Interviewer: The nanobody covers a helical face and neighbouring loops on its target, an MxaD family protein.

Target sequence: MKKIRIEKQIKCSADSLWELFADVTRSDWVPFANEIVLENNVRTFKMDGVGEIKEKIIEKDQANKSLTYSVIKSPAPLNHHLAKVTVLEDNNFSKLVWTSEVEPDEFEKLISDGMKSSIEMIKKILE

Starting nanobody: QVQLQESGGGLVQAGGSLRLSCAASGSDIRSDNVGWYRQAPGKQRELVAAIVLDGMLIYANSVKGRFTISRDNAANTVYLQMNSLKPEDTAVYYCNVEVVKKRDGKRRYWGQGTQVTVSS

This is the structural model for those sequences.
């Protein structure tokens, strides 16, 4: 198992950053992803050239601005994935804390690169 | 609104090189996600290489070290330099631009494709 932790300041309010994540079907910030459909706390989307991905929404904590989710189906044969987004206030801006656990270890770079690409998109949309 | 025109495809022997171009018109693509996809007969379309916004480069494992994506913002053009070509690189190559605007959502634009044929 590999653990990933990314912390980044986003130059927007914590409420704006949280709103982006709390809307679990919002896909504009995910590069190359198509529309996201939510059914029974599972969001499903396709990524061009990759295939279908299903993610279970495990917990959405509005008070603490955190979202916990897991990839349960993907073209990459993951044995385990668990991710958490936490939005913190950082003066007039916000701090994104994004963690993932991934198995097998060989998929660490794939997951980490996707998270970093999404952060750049988030900054373009919100800053 | 964005029109994409690929060029530079053709027939080349294995081990050779080609440079694909994708000229964009109708809109400036400088701050957009750009990519090259390919589709071989009987296969699904696959991402080959992409630039996320201004910086992050993504390559399919099958082309890493051989292909290079780049963008010339002054020419509003995306390139794919393909070196050490193999017969399995034979496909129609498509240019893609993914435009994201605040509140407007995400739009995708495709070119009509250019054929690359690599002979053994």
């Amino acid at each position: 198992m590999k653990k990933i932790r990314i912390e980044k300041q986003i130059k927007c309010s914590a409420d704006s950053l949280w709103e982006l994540f709390a809307d679990v079907t919002r896909s504009d910030w995910v590069p190359f992803a198509n529309e996201i459909v939510l059914e029974n706390n599972v969001r499903t989307f396709k990524m061009d050239g990759v295939g279908e991905i299903k993610e279970k929404i495990i917990e959405k904590d509005q008070a603490n601005k955190s979202l916990t989710y897991s990839v349960i189906k993907s073209p990459a044969p993951l044995n385990h994935h668990l991710a958490k987004v936490t939005v913190l206030e950082d003066n007039n801006f916000s701090k994104l804390v994004w963690t993932s656990e991934v198995e097998p270890d060989e998929f660490e770079k794939l997951i980490s690169d996707g998270m970093k690409s999404s952060i750049e998109m988030i900054k373009k949309i919100l800053e | 609104q964005v029109q994409l025109q690929e060029s530079g495809g053709g027939l080349v022997q294995a081990g050779g090189s080609l440079r694909l171009s994708c000229a964009a018109s109708g809109s400036d693509i400088r701050s957009d996600n750009v990519g090259w996809y390919r589709q071989a007969p009987g296969k699904q379309r696959e991402l080959v290489a992409a630039i996320v916004l201004d910086g992050m480069l993504i390559y399919a494992n099958s082309v890493k070290g051989r292909f290079t994506i780049s963008r010339d913002n002054a020419a509003n053009t995306v390139y794919l330099q393909m070196n050490s070509l193999k017969p399995e690189d034979t496909a129609v190559y498509y240019c893609n631009v993914e435009v994201v605007k605040k509140r407007d959502g995400k739009r995708r634009y495709w070119g009509q494709g250019t054929q690359v044929t690599v002979s053994s």

Designer: All structures and binding effects here are predictions, not experimental findings. Numbering is sequential along each chain, not an antibody scheme. Changed residues are always the binder's, and the residues they touch are the target's.

Interviewer: Take glycines in place of Asp32, which grazes target Lys124, and Asn33, which rests on target Phe32. Would this candidate bind less well than the start?

Designer: Yes, less well, by prediction. No reliable pose emerges, perhaps because paired glycines loosen CDR1 and uncover Phe32.

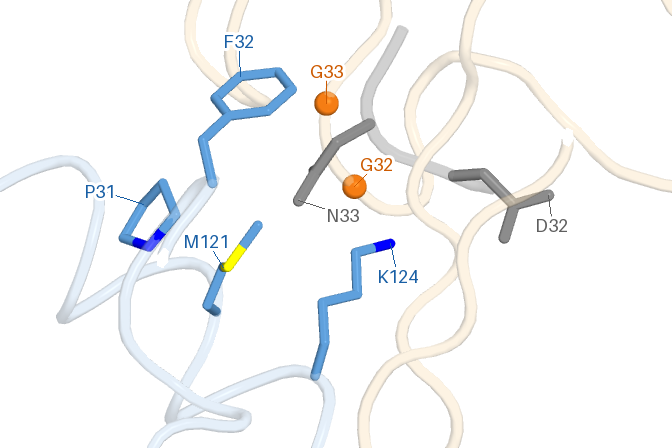
Glycines at 32 and 33 near Phe32 and Lys124, with old side chains gray, new ones orange and target residues blue. Throughout, dashed lines are the polar contacts of just the one model drawn; the text goes by what most predictions agree on, which may be fewer bonds.

Interviewer: Can glycine in place of Asp54, which lacks a steady contact, and isoleucine in place of Val100, which meets Met121 and Ile125, be regarded as beneficial?

Designer: Yes, the predicted benefit is large, and this becomes the baseline. Ile100 keeps both partners, possibly filling that hydrophobic patch better, while Gly54 skims Ser117 and Glu120. Neither earns the credit alone.

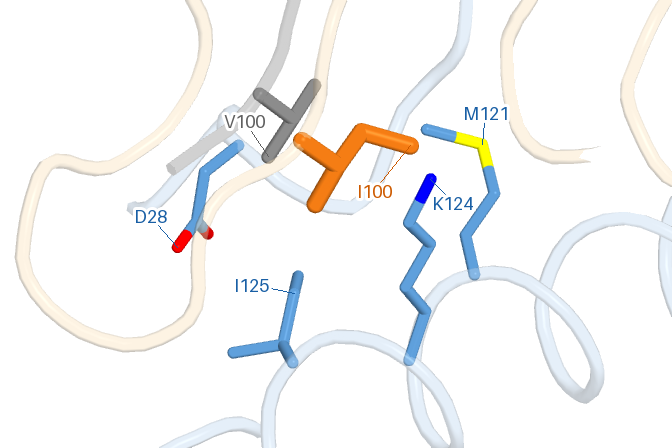
Isoleucine in place of Val100, near target Met121 and Ile125.

Interviewer: Do leucines in place of Val52, against Pro31 and Phe32, and Met56, against Asp113, improve or worsen binding?

Designer: Neither; the prediction looks neutral, so the baseline stays. Both keep their partners, as similar hydrophobic side chains might.

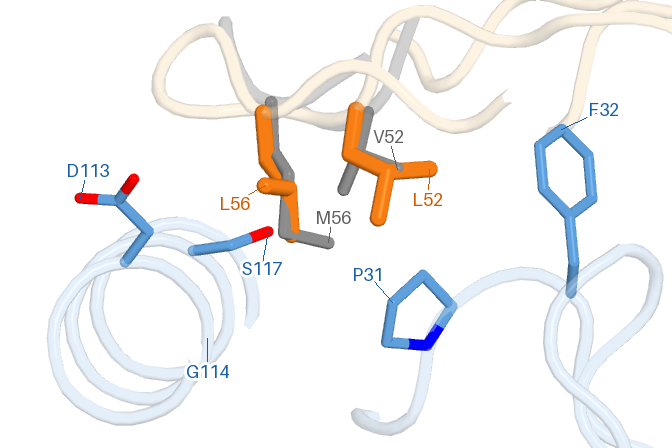
Leucines at 52 and 56, near target Pro31, Phe32 and Asp113.

Interviewer: Is binding lost with aspartate in place of Asn33, on Phe32, and leucine in place of Gly54, beside Ser117 and Glu120?

Designer: Yes, predicted binding declines sharply, with no dependable pose. A charge against the aromatic ring, or crowding at 54, could be responsible.

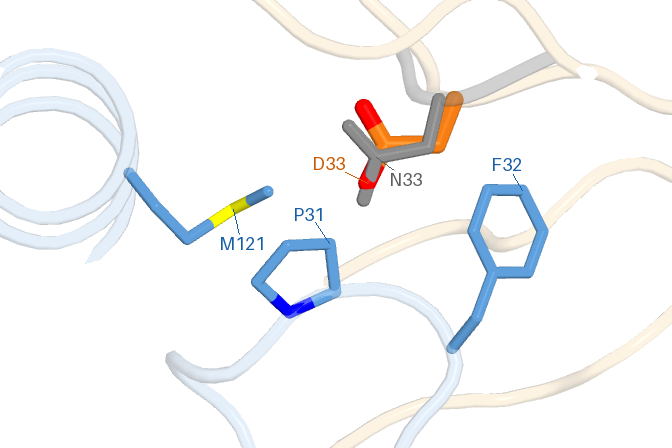
Aspartate in place of Asn33, near target Pro31 and Phe32.

Interviewer: Say whether binding rises with asparagine in place of Asp32, now salt-bridged to Lys124, and alanine in place of Val52, on Pro31 and Phe32.

Designer: It does in the model, and both carry forward. Asn32 only brushes Lys124, and Ala52 keeps Pro31. Binder Met56 gains Pro31 and Ser117, and binder Ile58 gains Phe32, so the smaller alanine may let its neighbours settle closer.

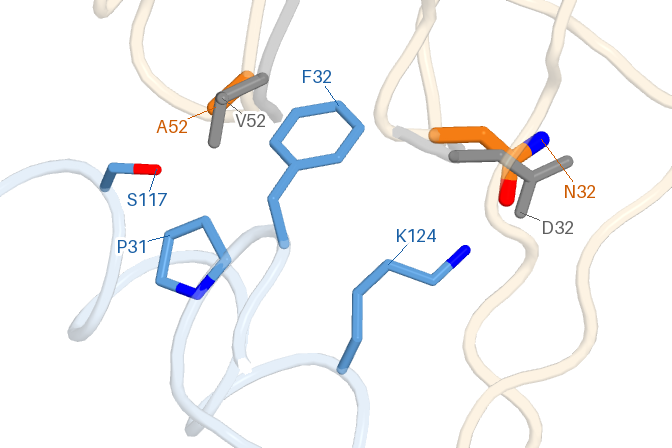
Alanine at 52 and asparagine at 32, near target Pro31, Phe32 and Lys124.

Interviewer: Would a candidate with leucine in place of Ile58, on Phe32 and Gly49, and asparagine in place of Tyr59, just reaching Gly49, bind less well?

Designer: No, it is expected to bind about as well, and the baseline stands. Leu58 keeps Phe32 but loses Gly49, which Asn59 still grazes, suggesting that this contact matters little.

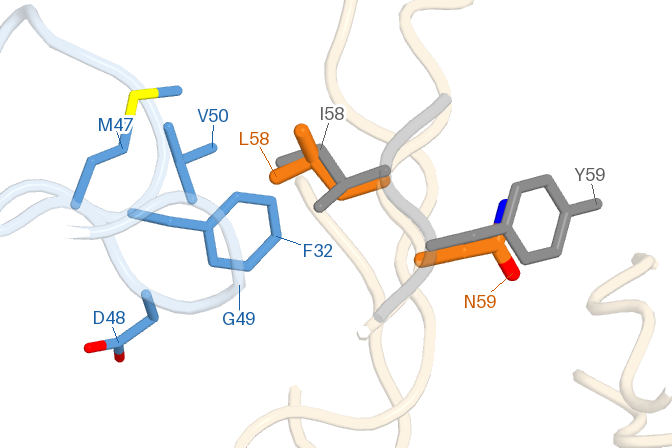
Leucine at 58 and asparagine at 59, near target Phe32 and Gly49.

Interviewer: Ala50 meets Phe32, Ile51 grazes it, and Leu53 lies across Glu120, Met121 and Lys124. Are lysine, valine and arginine in their respective places beneficial?

Designer: No, they are predicted to be very detrimental. No convincing pose remains, plausibly because long, charged side chains disrupt hydrophobic packing.

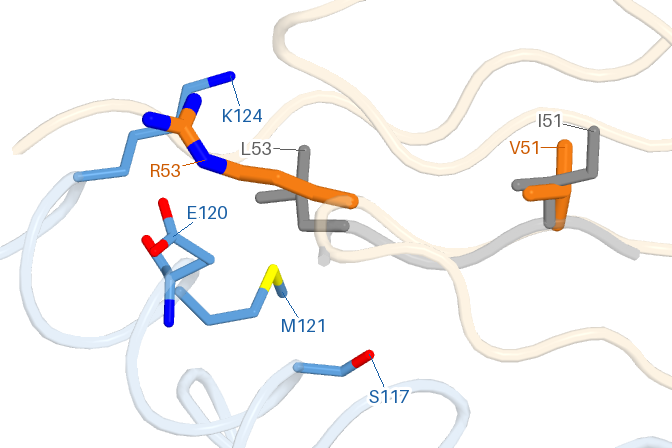
Arginine at 53 and valine at 51, with target Glu120, Met121 and Lys124.

Interviewer: Consider serine in place of Gly54, beside Glu120; isoleucine in place of Met56, on Pro31, Asp113 and Ser117; and proline in place of Glu98, hydrogen-bonded to Phe32's backbone. Does that improve or worsen binding?

Designer: It greatly worsens modelled binding, leaving the pose uncertain. Proline cannot make glutamate's hydrogen bond and may distort the strand, though the other changes could contribute.

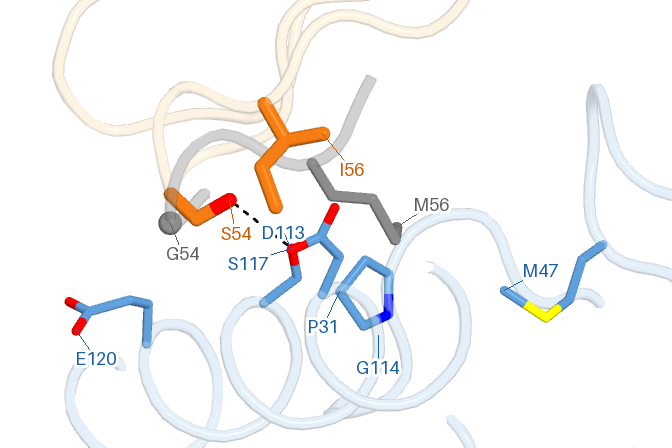
Isoleucine at 56 and serine at 54, near target Asp113, Ser117 and Glu120.

Interviewer: Is binding lost with asparagine in place of Gly54, beside Glu120; glutamate in place of Asn96, grazing Phe32; and arginine in place of Lys102, hydrogen-bonded to Glu127's backbone?

Designer: Yes, computed binding declines steeply. Asn54 bonds to Asp113's backbone, but Arg102 loses the Glu127 bond and binder Leu53 its backbone bond to Ser117. Glu96 still grazes Phe32, where its charge may be costly.

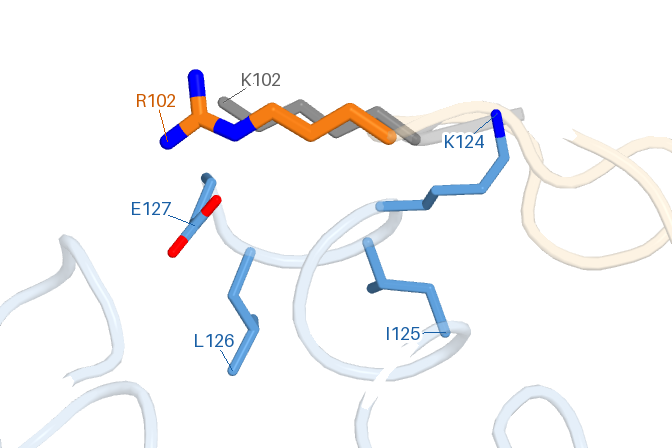
Arginine in place of Lys102, near target Ile125 and Glu127.

Interviewer: Say whether binding rises with asparagine in place of Leu53, on Glu120, Met121 and Lys124, and serine in place of Lys106, which touches Asp28 and bonds to the Val30 and Ala33 backbones.

Designer: It doesn't; predicted binding falls a long way. Asn53 hardly reaches the helix, Ser106 has no stable partner, and binder Glu98 loses Phe32. Both sides of the interface probably suffer.

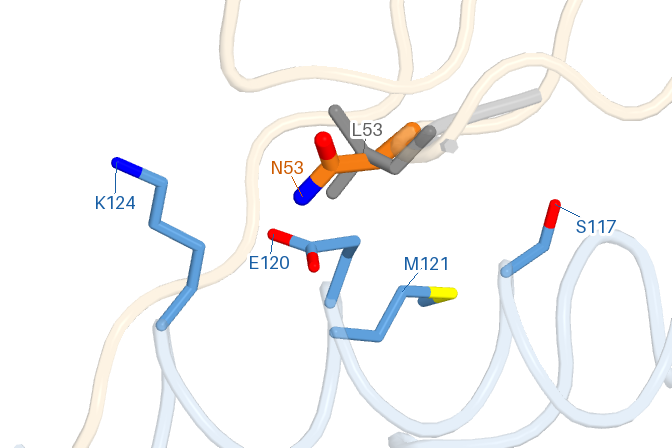
Asparagine in place of Leu53, near target Glu120, Met121 and Lys124.

Interviewer: Would a candidate with phenylalanine in place of Ala52, on Pro31, and histidine in place of Lys102, bonded to Glu127, bind less well?

Designer: Yes, less well in the model. Phe52 adds Phe32 and Met47, and His102 bonds to Ile125's backbone. But binder Met56 and Ile58 lose their earlier gains, suggesting that the ring displaces its neighbours.

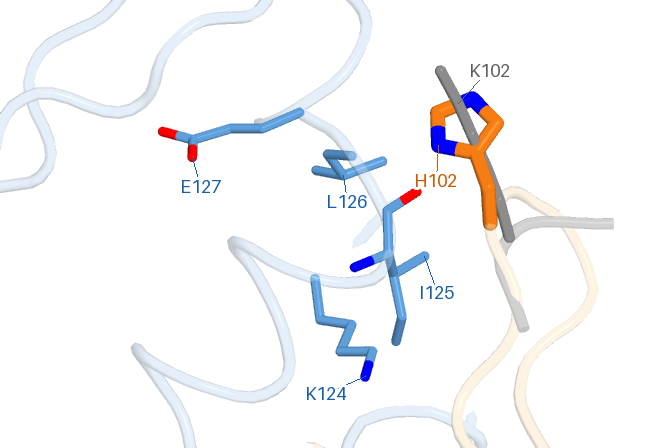
Histidine in place of Lys102, near target Ile125, Leu126 and Glu127.

Interviewer: Can leucines in place of Val34, which skims Phe32, and Ala50, which sits against it, be regarded as beneficial?

Designer: No, the predicted effect is detrimental. Leu50 adds Asp48, but binder Leu47 loses both Phe32 and Asp48, possibly crowded out.

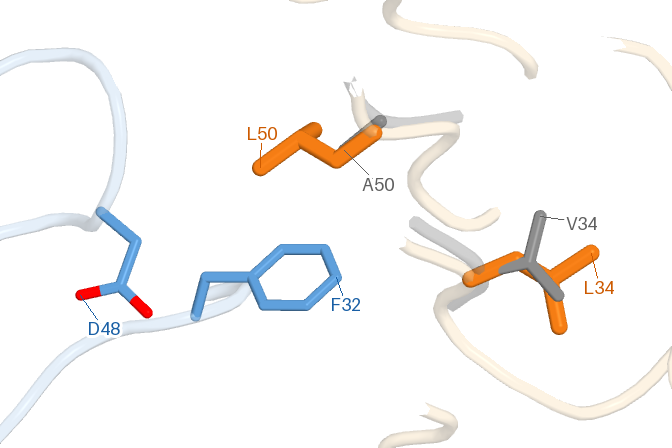
Leucines at 34 and 50, with target Phe32 and Asp48.

Interviewer: Take glycine in place of Leu53, on the helix; phenylalanine in place of Ile100, on Met121, Lys124 and Ile125; and asparagine in place of Lys102, bonded to Glu127. Does that improve or worsen binding?

Designer: It worsens predicted binding severely. Phe100 and Asn102 keep those contacts, while Gly53 retains only a backbone bond to Ser117. Losing leucine's packing is a likely cause, though not isolated.

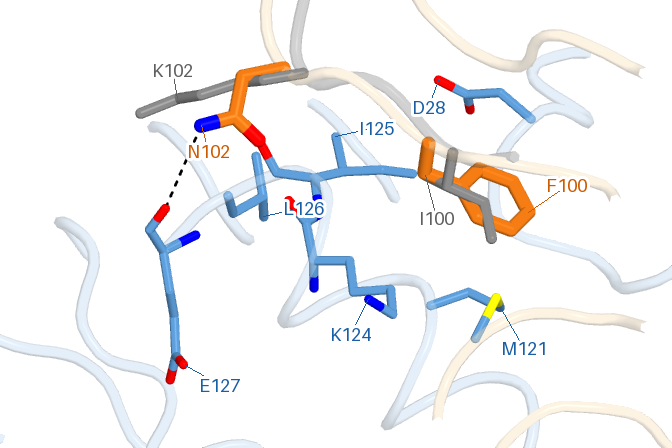
Phenylalanine at 100 and asparagine at 102, near target Met121, Ile125 and Glu127.

Interviewer: Is binding lost with glycine in place of Ser31, whose backbone bonds to Lys124, and asparagine in place of Arg103, which has no regular partner?

Designer: No, a gain is predicted, making this the baseline. Gly31 keeps the bond and Asn103 remains unengaged, so the contacts don't explain it.

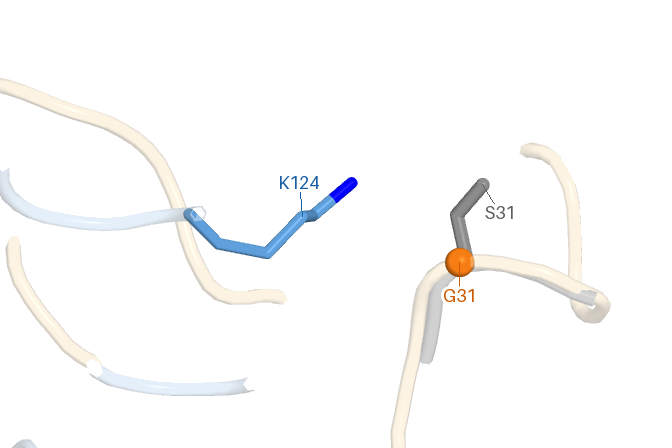
Glycine in place of Ser31, near target Lys124.

Interviewer: Say whether binding rises with aspartate in place of Gly54, beside Glu120; leucine in place of Met56, on Pro31, Asp113 and Ser117; and arginine in place of Lys101, grazing Lys124.

Designer: It does, by prediction, and all three stay. The restored Asp54 now hydrogen-bonds to Ser117, Leu56 keeps only Asp113, and Arg101 brushes Lys124 and Ile125. Binder Asn103 and Arg108 gain bonds to Ile125 and Asn34 respectively. These may outweigh the losses, which include binder Leu53's bond to Ser117.

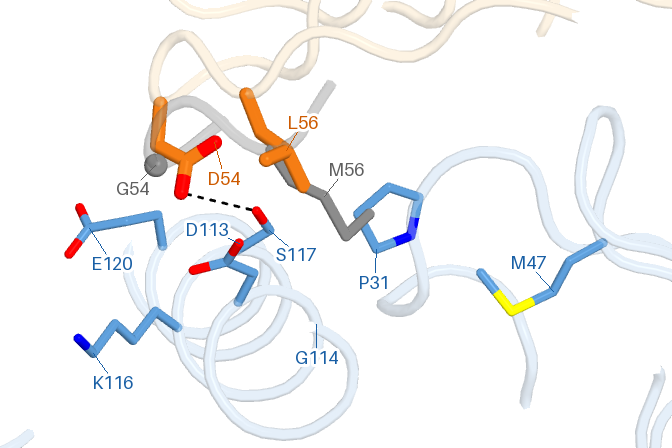
Leucine at 56 and aspartate at 54, near target Asp113, Ser117 and Glu120.

Interviewer: Would a candidate with alanines in place of Lys102, now resting on Glu127, and Gly105, skimming Asp28 and Ile125, bind less well?

Designer: Yes, far less well in the model. Ala102 only grazes Lys124 and Ile125, Ala105 has no lasting contact, and binder Lys106 loses Met121. CDR3 may need lysine's reach, glycine's flexibility, or both.

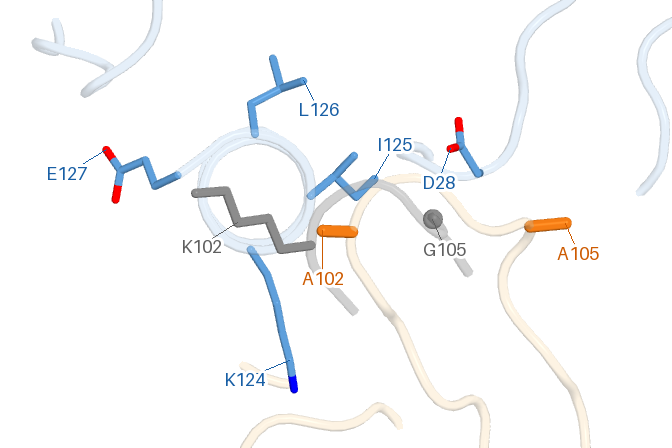
Alanines at 102 and 105, near target Asp28, Ile125 and Glu127.

Interviewer: Which design is best overall?

Designer: The standing baseline, predicted to bind far better than the start. It carries Gly31, Asn32, Ala52, Leu56, Ile100, Arg101 and Asn103.

Its sequence: QVQLQESGGGLVQAGGSLRLSCAASGSDIRGNNVGWYRQAPGKQRELVAAIALDGLLIYANSVKGRFTISRDNAANTVYLQMNSLKPEDTAVYYCNVEVIRKNDGKRRYWGQGTQVTVSS

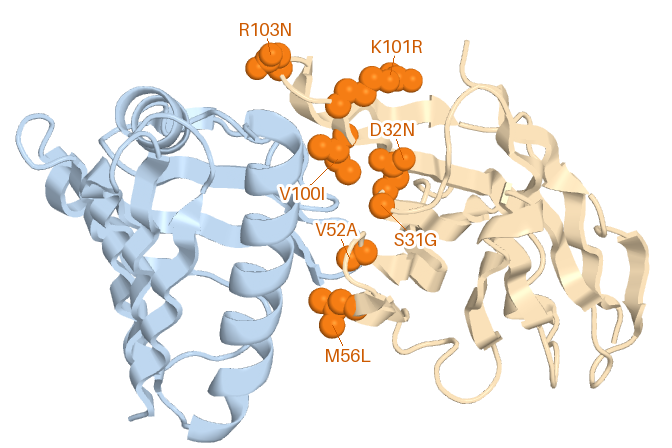
The final complex, with target pale blue, binder pale orange and side chains that differ from the start as orange spheres.

Interviewer: What does this target want from a binder?

Designer: The predictions favor surrounding target Phe32 with binder Asn33, Ala50, Glu98 and isoleucine or leucine at 58, while keeping 52 small. On the helical face around target Met121, they favor aliphatic side chains, binder Leu53 and Ile100. Long, basic binder residues complete the interface: Lys102 reaches Glu127, Lys106 bonds to loop backbone, and Arg108 pairs with Asp48.

They disfavor bulk at binder positions 50 and 52, and replacing Asn33, Leu53, Glu98, Lys102 or Lys106. Position 54 appears to accept glycine or aspartate, depending on context. Since every candidate combines changes, these preferences remain inferences.